Client: The target is a glutathione S-transferase from Pseudomonadota. The site spans helical surface, an adjoining loop and the C-terminal tail.

Target sequence: MLKIWGRANSSNVKKALWAAEELSIPYENIPAGGAHGIVDSPEYRAINPNSRVPAIEDDGFALWESNTIVRYLAAKYGKSTLHIEDATKRASAEKWMDWTTSSIAGPFRDVFWNTVRLAPDQQDHAAKAKGLEACGEMFAIADAALAAEPYLSGSDFGVGDIPLGCFAYAWFEMPIKRPDHPHLLAWYERLKARPAYQKAVMTPLT

Starting antibody Fv: VH: QVQLQESGPGLVKPSQTLSLTCTVSAYPITGSYYWNWIRQHPGKGLEWIGYISSAGTIRYNPSLKSRVTISRDTSKNQFSLKLSSVTAADTAVYYCARETFVESDESWGQGTTLTVSS VL: DIQMTQSPSSLSASVGDRVTITCRASQNVYDDVAWYQQKPGKVPKPLIYSDNKLYSGVPSRFSGSGSGTDFTLTISSLQPEDVATYFCHQLWVMPFTFGAGTKLELK

Backbone model:
């Protein structure tokens, strides 16, 4: 039985939940982190020493790092769906996963926390503004790629689409001014049609 | 061209719950945009109440959060406002509106007057 | 909450006059300001978005300017049909707040 630890409103946890749903893997989601706590306990730190979510356990195999979890699930369970066998095509898709972590996650947190998550009197609106500018520039890179291909993974949906897709939901659902990114929007609309995306990613922003 | 129309009782007694419905035509409320409730008090001006987004995300004005509920019925292409424990201070014209926050495409309903009176 | 302070609260002007209405935000709202026109007995109508961009069908005599905390709506040459109350509105952070309005009348 696959176990996935993490609060369902975390973009990184959504990567694992969405991958599991796309692959039709039976799993148990165990709330953790934020208000749910437990991530600082000795028991949780034996699974993930960073005290962060997500983490998984798959028949006794423990793993952390959300992008690595997505790749693991795809390789083990998704030969015909998410996983990309050709090394060149796989690398071209997987760069978007790493890029999302290195280039989107930080600025996005500044926007999301200062729009949705923090109480109004705790919000840093200058950080929100800088985050919006940075996200707009980074999303423009993805938009340009999606002018040429319907997915970040290429002609078909794959692992390369999972990380950014989790951020894209919140990006398009937050009450913010967004630059015009028509190919990114079209890609987001394609993701919204997926039952797994609807179930795992398209949840209330909290 | 999208059109929004408010409907509701017009008169509500103090301490009761008002219930308003906005019927949207020519555009699906699940398509895009933000579906807002806004009210205009006599002499006090305009107050944003809250919205429900195309994906069902709900946000409220903190001043009303404890008394307000916004919901939708996608099969009827409608979204609704309930405001509990009303007082005379809730007497206003209530509008529904479609907003984008980023584009020039915004539409308002014609408004419905709600009076809170014994 | 961000307070939007409009001035003046009312004014009278003659046809052909240049009219300015100001709006000050209690904190930086960047360019996320809109202006609305409400004629007597009518619903508010969007006029300007993103500080200085006109909605489709809005006459070119209307313009918006400013940034940060200080914003101005200008009517370059007042027309009789411009008699209305004008509101500013910030869309930067929730709750999205409105100015109290400026009532414009013909002299």
């Amino acid at each position: 039985m696959l176990k996935i630890w993490g609060r369902a409103n975390s973009s990184n946890v959504k990567k694992a939940l969405w991958a599991a749903e796309e692959l039709s893997i039976p799993y148990e989601n165990i709330p953790a982190g934020g208000a749910h706590g437990i991530v600082d306990s000795p028991e949780y730190r034996a699974i993930n020493p960073n005290s962060r979510v997500p983490a998984i356990e798959d028949d006794g195999f423990a793993l952390w790092e959300s992008n690595t979890i997505v790749r693991y699930l795809a390789a083990k369970y998704g030969k015909s769906t998410l996983h990309i066998e050709d090394a060149t095509k796989r690398a071209s898709a997987e760069k978007w996963m790493d890029w999302t972590t290195s280039s989107i996650a930080g600025p996005f947190r500044d926007v999301f926390w200062n729009t949705v998550r923090l109480a109004p009197d705790q919000q840093d609106h200058a950080a929100k503004a800088k985050g919006l500018e940075a996200c707009g520039e980074m999303f423009a890179i993805a938009d340009a790629a999606l002018a040429a291909e319907p997915y970040l993974s290429g002609s078909d949906f794959g692992v390369g689409d999972i990380p950014l897709g989790c951020f894209a939901y919140a990006w398009f659902e937050m009450p913010i001014k967004r630059p015009d990114h028509p190919h990114l929007l079209a890609w987001y609309e394609r993701l919204k049609a997926r039952p797994a995306y609807q179930k795992a990613v398209m949840t209330p922003l909290t | 061209q999208v059109q929004l129309q408010e409907s509701g009782p017009g008169l509500v007694k103090p301490s009761q719950t008002l219930s308003l419905t906005c019927t949207v035509s020519a555009y699906p409320i699940t398509g895009s945009y933000y579906w807002n409730w806004i009210r205009q008090h006599p002499g006090k001006g305009l107050e944003w109440i809250g919205y429900i987004s195309s994906a069902g995300t709900i946000r409220y004005n903190p001043s009303l959060k404890s008394r307000v509920t916004i919901s939708r019925d996608t099969s009827k292409n409608q979204f609704s406002l309930k405001l509990s424990s009303v007082t005379a201070a809730d007497t206003a014209v209530y509008y529904c509106a479609r907003e984008t926050f980023v584009e020039s495409d915004e539409s308002w309903g014609q408004g419905t007057t709600l009076t809170v009176s014994s | 909450d961000i307070q939007m302070t409009q001035s003046p609260s009312s004014l009278s002007a003659s046809v052909g006059d240049r009219v300015t209405i100001t709006c000050r935000a209690s904190q930086n709202v960047y360019d996320d300001v809109a202006w609305y026109q409400q004629k007597p007995g009518k619903v508010p109508k969007p006029l300007i978005y993103s500080d200085n961009k006109l909605y489709s069908g809005v006459p070119s005599r209307f313009s918006g300017s400013g940034s940060g905390t200080d914003f101005t709506l200008t009517i370059s040459s007042l027309q009789p049909e411009d008699v209305a109350t004008y509101f500013c509105h910030q869309l930067w952070v929730m709750p999205f707040t409105f100015g109290a309005g400026t009532k414009l009348e013909l002299k």

Consultant: All structures and outcomes here are computed, with no experimental measurements behind them. Antibody residues carry HC for heavy chain or LC for light chain, and unprefixed residues are the target's. Numbering is sequential along each chain.

Client: HC A55 rests against Y169 and E173. What does HC A55G do?

Consultant: It scores far above the start and becomes the current lead. The glycine backbone hydrogen-bonds to E173, probably because removing the methyl allows a closer approach.

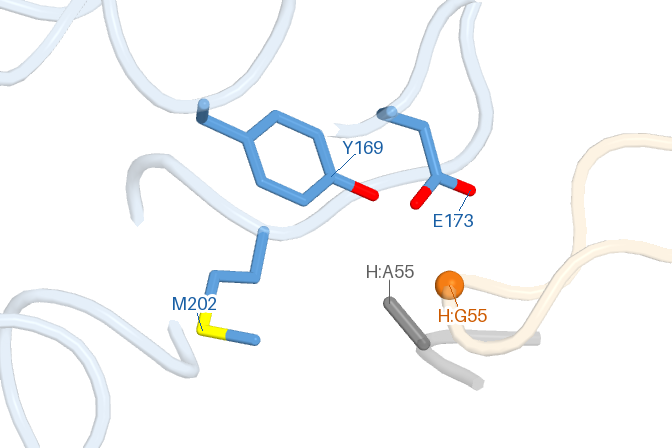
HC A55G beside Y169, E173 and M202, with old side chains gray, new ones orange and target residues blue. In every panel, a dashed line is a polar contact in that particular model; the text follows the consensus of the predictions, so the two can differ.

Client: HC G56 only grazes E173 and P204. How about HC G56R?

Consultant: It scores about level with the current lead, so glycine stays. Arginine bonds to the M202 backbone and touches P204, but HC T57 stops packing against L205, perhaps cancelling the gain.

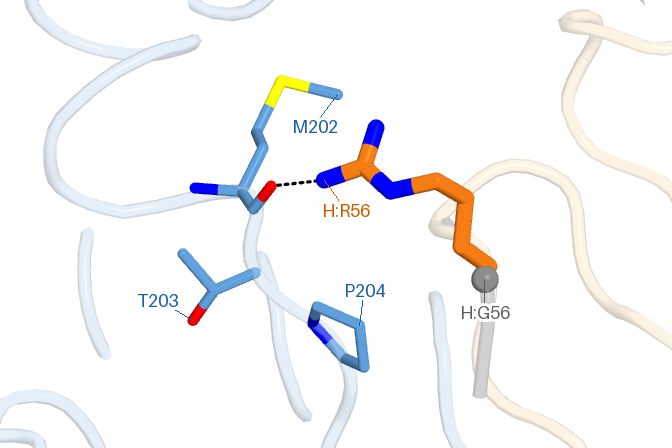
HC G56R with M202, T203 and P204.

Client: HC V102 brushes R178, and LC F96 touches P175. LC W92 lies across H125, K128, A129 and L132, its backbone bonding to K128. What about HC V102A, LC W92R and LC F96A together?

Consultant: That mutant scores far below the current lead. No reliable binding arrangement emerges, so the loss of two aromatic surfaces is only a plausible cause.

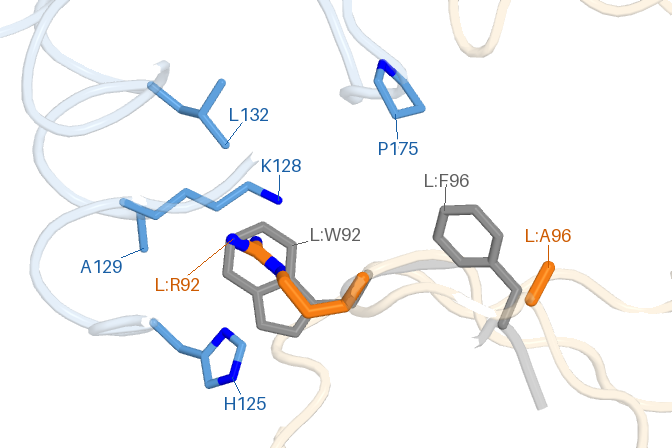
LC W92R and LC F96A with H125, K128, A129, L132 and P175.

Client: HC Y51 and LC F96 both contact P175, while LC D31 forms a salt bridge with K177. And HC Y51M, LC D31Y and LC F96V?

Consultant: Together they score far below the current lead. The antibody's placement is uncertain. Losing the charge pair or the rings around proline could be responsible.

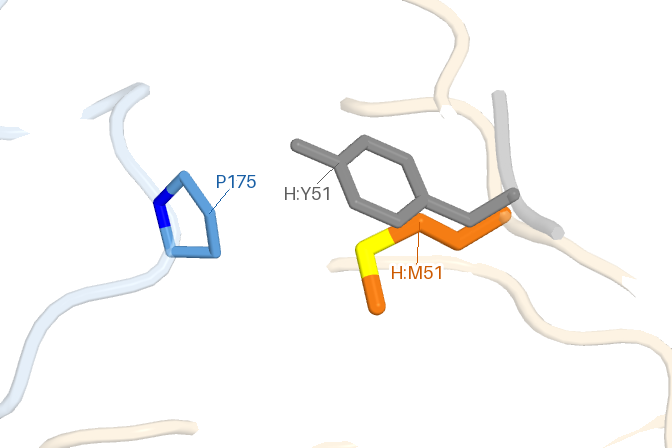
HC Y51M beside P175.

Client: HC T57 and HC R59 hydrogen-bond to the L205 backbone, and the threonine also packs there. Suppose HC T57M and HC R59V accompany LC W92I, replacing the tryptophan on the helix?

Consultant: The result scores far below the current lead. With no dependable model of the complex, I cannot separate lost bonds at the tail from lost helix packing.

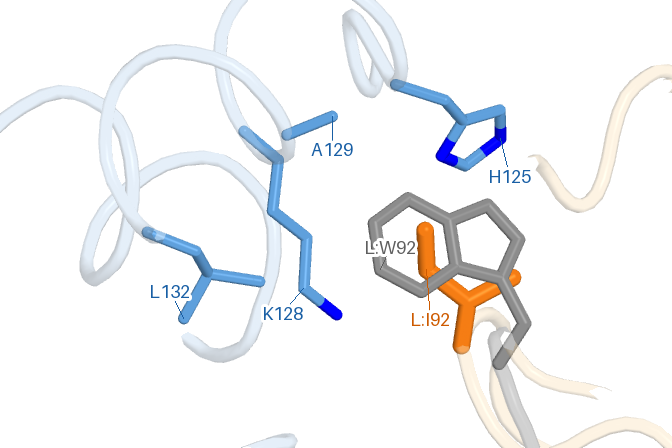
LC W92I with H125, K128, A129 and L132.

Client: HC G31 hardly reaches K192. What happens with HC G31K?

Consultant: It scores above the current lead and replaces it. The new hydrogen bond to K192 comes from the antibody's backbone, so the benefit may lie in loop positioning rather than charge.

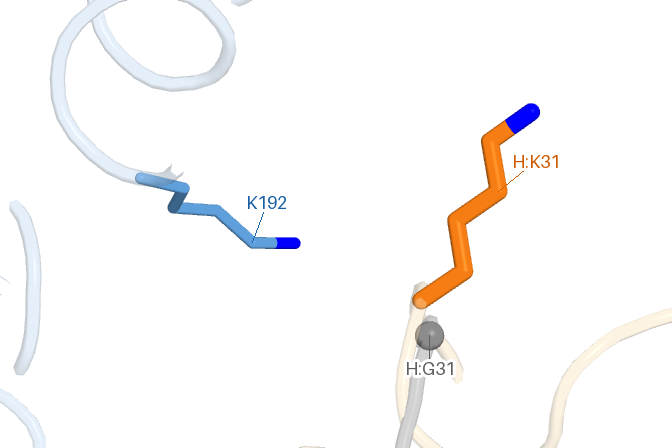
HC G31K beside K192.

Client: HC S32 has no consistent target contact. How does HC S32V fare?

Consultant: Below the current lead. Valine meets L185, and contacts appear elsewhere, but HC Y34 and HC T57 each lose a hydrogen bond to E173. The branched side chain may shift the surrounding loops.

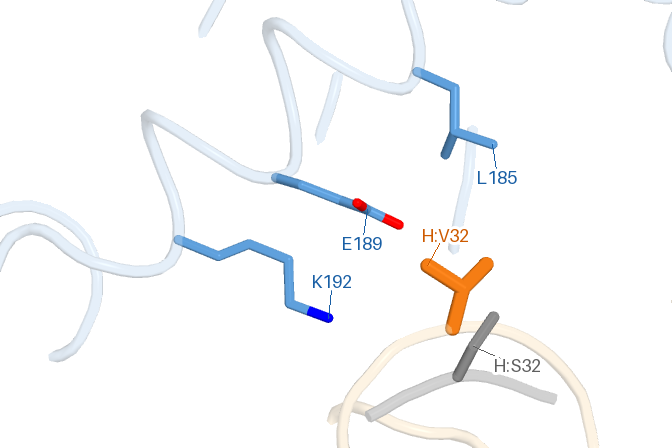
HC S32V with L185, E189 and K192.

Client: What about LC W92E alone, where tryptophan covers H125, K128, A129 and L132?

Consultant: This single substitution scores far below the current lead. There is no trustworthy arrangement to inspect, but the patch seems to prefer a broad ring to a carboxylate, despite the nearby K128.

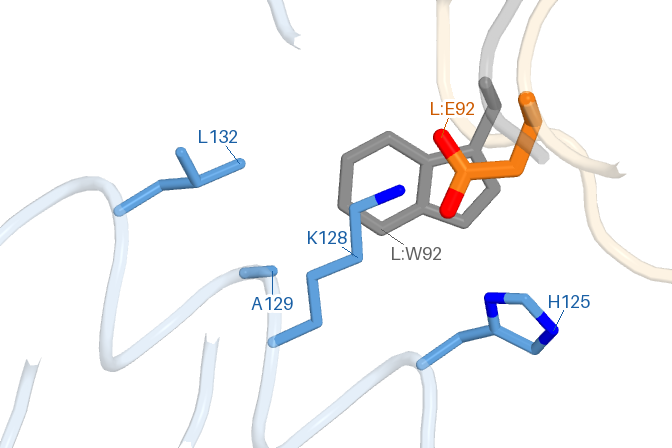
LC W92E with H125, K128, A129 and L132.

Client: HC F101 sits against P175. And HC F101Y?

Consultant: Tyrosine scores below the current lead. It keeps P175 and adds I176, so the contacts do not explain the drop. Partly burying a hydroxyl might carry a cost.

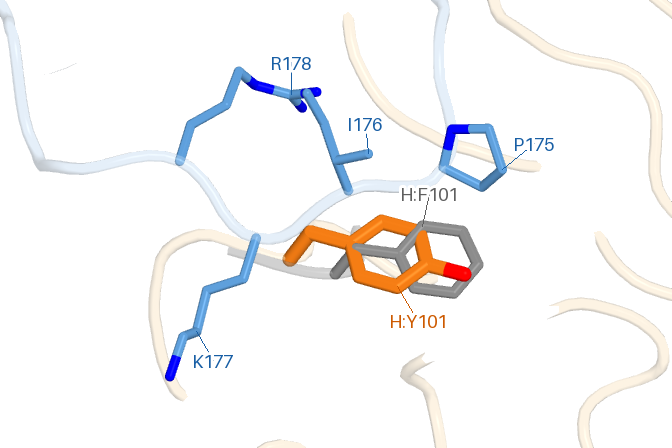
HC F101Y with P175, I176, K177 and R178.

Client: HC Y34 bonds to R178 and the backbones of F172, E173 and M174, and lies along E173 through P175. HC G55 bonds to E173, and LC M94 touches P175. What of HC Y34H, HC G55V and LC M94F?

Consultant: The combination scores below the current lead. Histidine retains only E173, valine touches Y169 instead of bonding to E173, and phenylalanine finds no steady partner. New bonds to E189 and K192 apparently cannot offset these losses and others, including the LC D31 salt bridge.

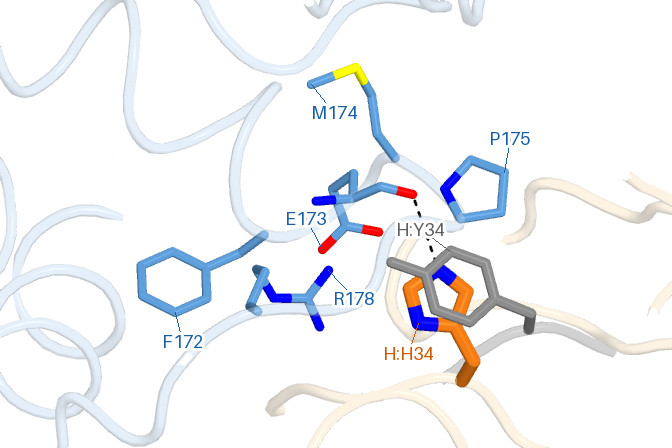
HC Y34H with F172, E173, M174, P175 and R178.

Client: HC S53 bonds to E173, HC R59 to the L205 backbone, and HC T57 to both. How do HC S53N, HC T57V and HC R59G compare?

Consultant: They score far below the current lead. Asparagine still bonds to E173 and valine packs against Y169, E173 and L205, but both bonds to the tail disappear. That may be the cost, along with HC E103 approaching the like-charged D180.

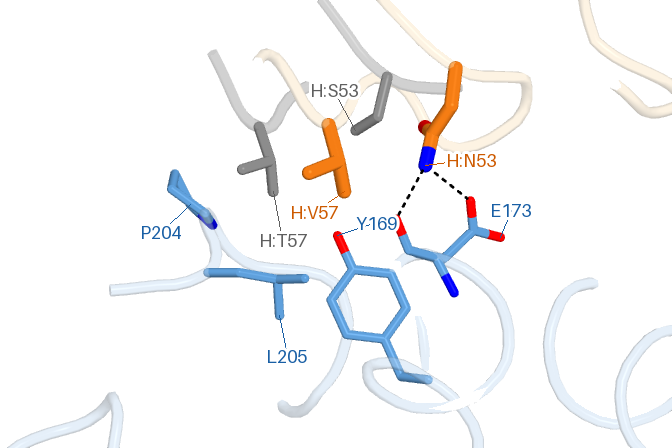
HC T57V and HC S53N with Y169, E173, P204 and L205.

Client: HC R59 bonds to L205, HC F101 contacts P175, and LC Y30 touches A129. What follows from HC R59I, HC F101A and LC Y30W?

Consultant: This mutant scores far below the current lead. Tryptophan spreads over H125, A126 and A129, but isoleucine and alanine make no lasting contact. Bonds from HC Y34 to E173 and HC T57 to L205 also vanish. The wider helix coverage seems unable to compensate.

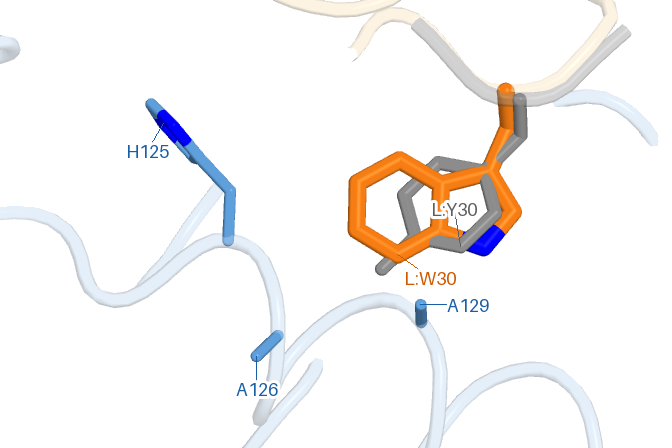
LC Y30W with H125, A126 and A129.

Client: HC T30 has no steady contact, HC S54 skims E173, and HC V102 now rests on R178. What about HC T30G, HC S54G and HC V102I?

Consultant: The trio scores above the current lead, and all three carry forward. None of the new residues makes a firm contact, and HC T57 loses its E173 bond, but HC F101 gains I176 and K177. The loops may settle differently, though no single substitution can take the credit.

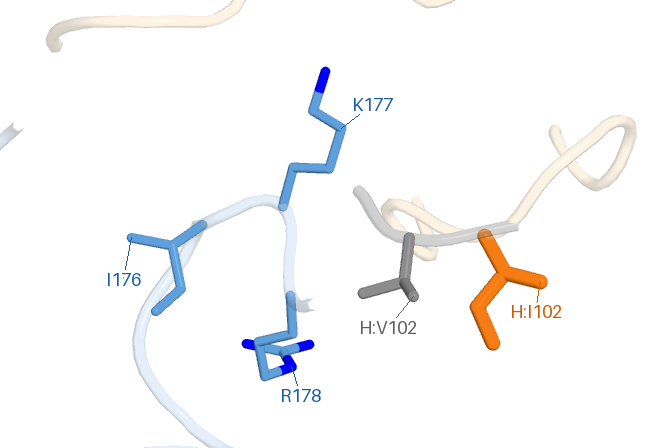
HC V102I with I176, K177 and R178.

Client: HC S32 still lacks a steady partner. How does HC S32V do in this background?

Consultant: Here it scores far below the current lead. Valine merely brushes F172, E189 and K192. HC G55 gains a bond to Y169, but LC S50 loses one to K177, and HC E103 nears D180. In both backgrounds, the harm looks indirect.

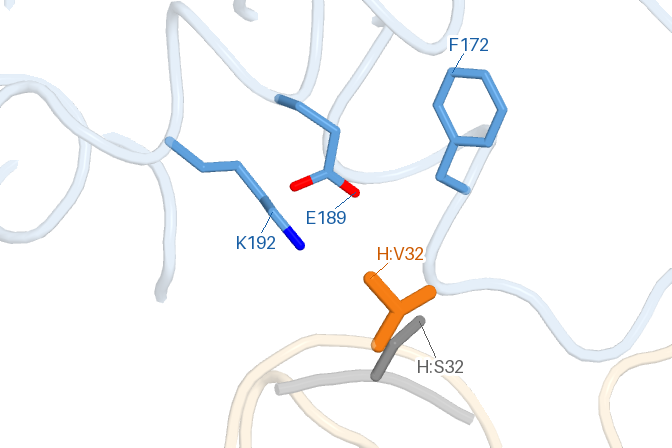
HC S32V with F172, E189 and K192.

Client: Which design comes out best overall?

Consultant: The one carrying HC T30G, G31K, S54G, A55G and V102I. It scores far above the start, with a confidently predicted interface.

Its sequence: VH: QVQLQESGPGLVKPSQTLSLTCTVSAYPIGKSYYWNWIRQHPGKGLEWIGYISGGGTIRYNPSLKSRVTISRDTSKNQFSLKLSSVTAADTAVYYCARETFIESDESWGQGTTLTVSS VL: DIQMTQSPSSLSASVGDRVTITCRASQNVYDDVAWYQQKPGKVPKPLIYSDNKLYSGVPSRFSGSGSGTDFTLTISSLQPEDVATYFCHQLWVMPFTFGAGTKLELK

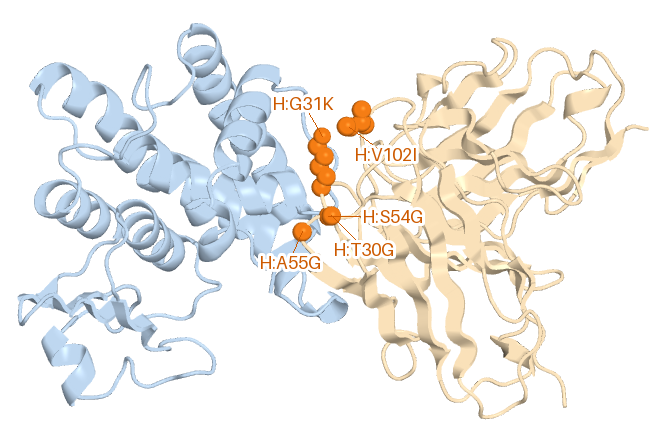
The final complex, with the target pale blue, the antibody pale orange and side chains that differ from the start as orange spheres.

Client: So what does this target want from a binder?

Consultant: The predictions favor hydrogen bonds around E173 from HC Y34, HC S53 and the backbone of HC G55, where glycine brings the clearest gain. Lysine at HC 31 adds a backbone bond to K192. On the helix from H125 to L132, they favor the broad ring of LC W92.

The modelled interface also surrounds P175 with the hydrophobic surfaces of HC Y51, HC F101, LC M94 and LC F96. It pairs K177 with the acidic LC D31 and LC D32, and holds the L205 backbone through the polar HC T57 and HC R59. Support for these comes mostly from contacts and combined substitutions, so their individual importance is less certain.

The predictions argue against glutamate at LC 92, valine at HC 32 and tyrosine at HC 101, and against combinations that strip rings from around P175 or give up hydrogen bonds to the tail.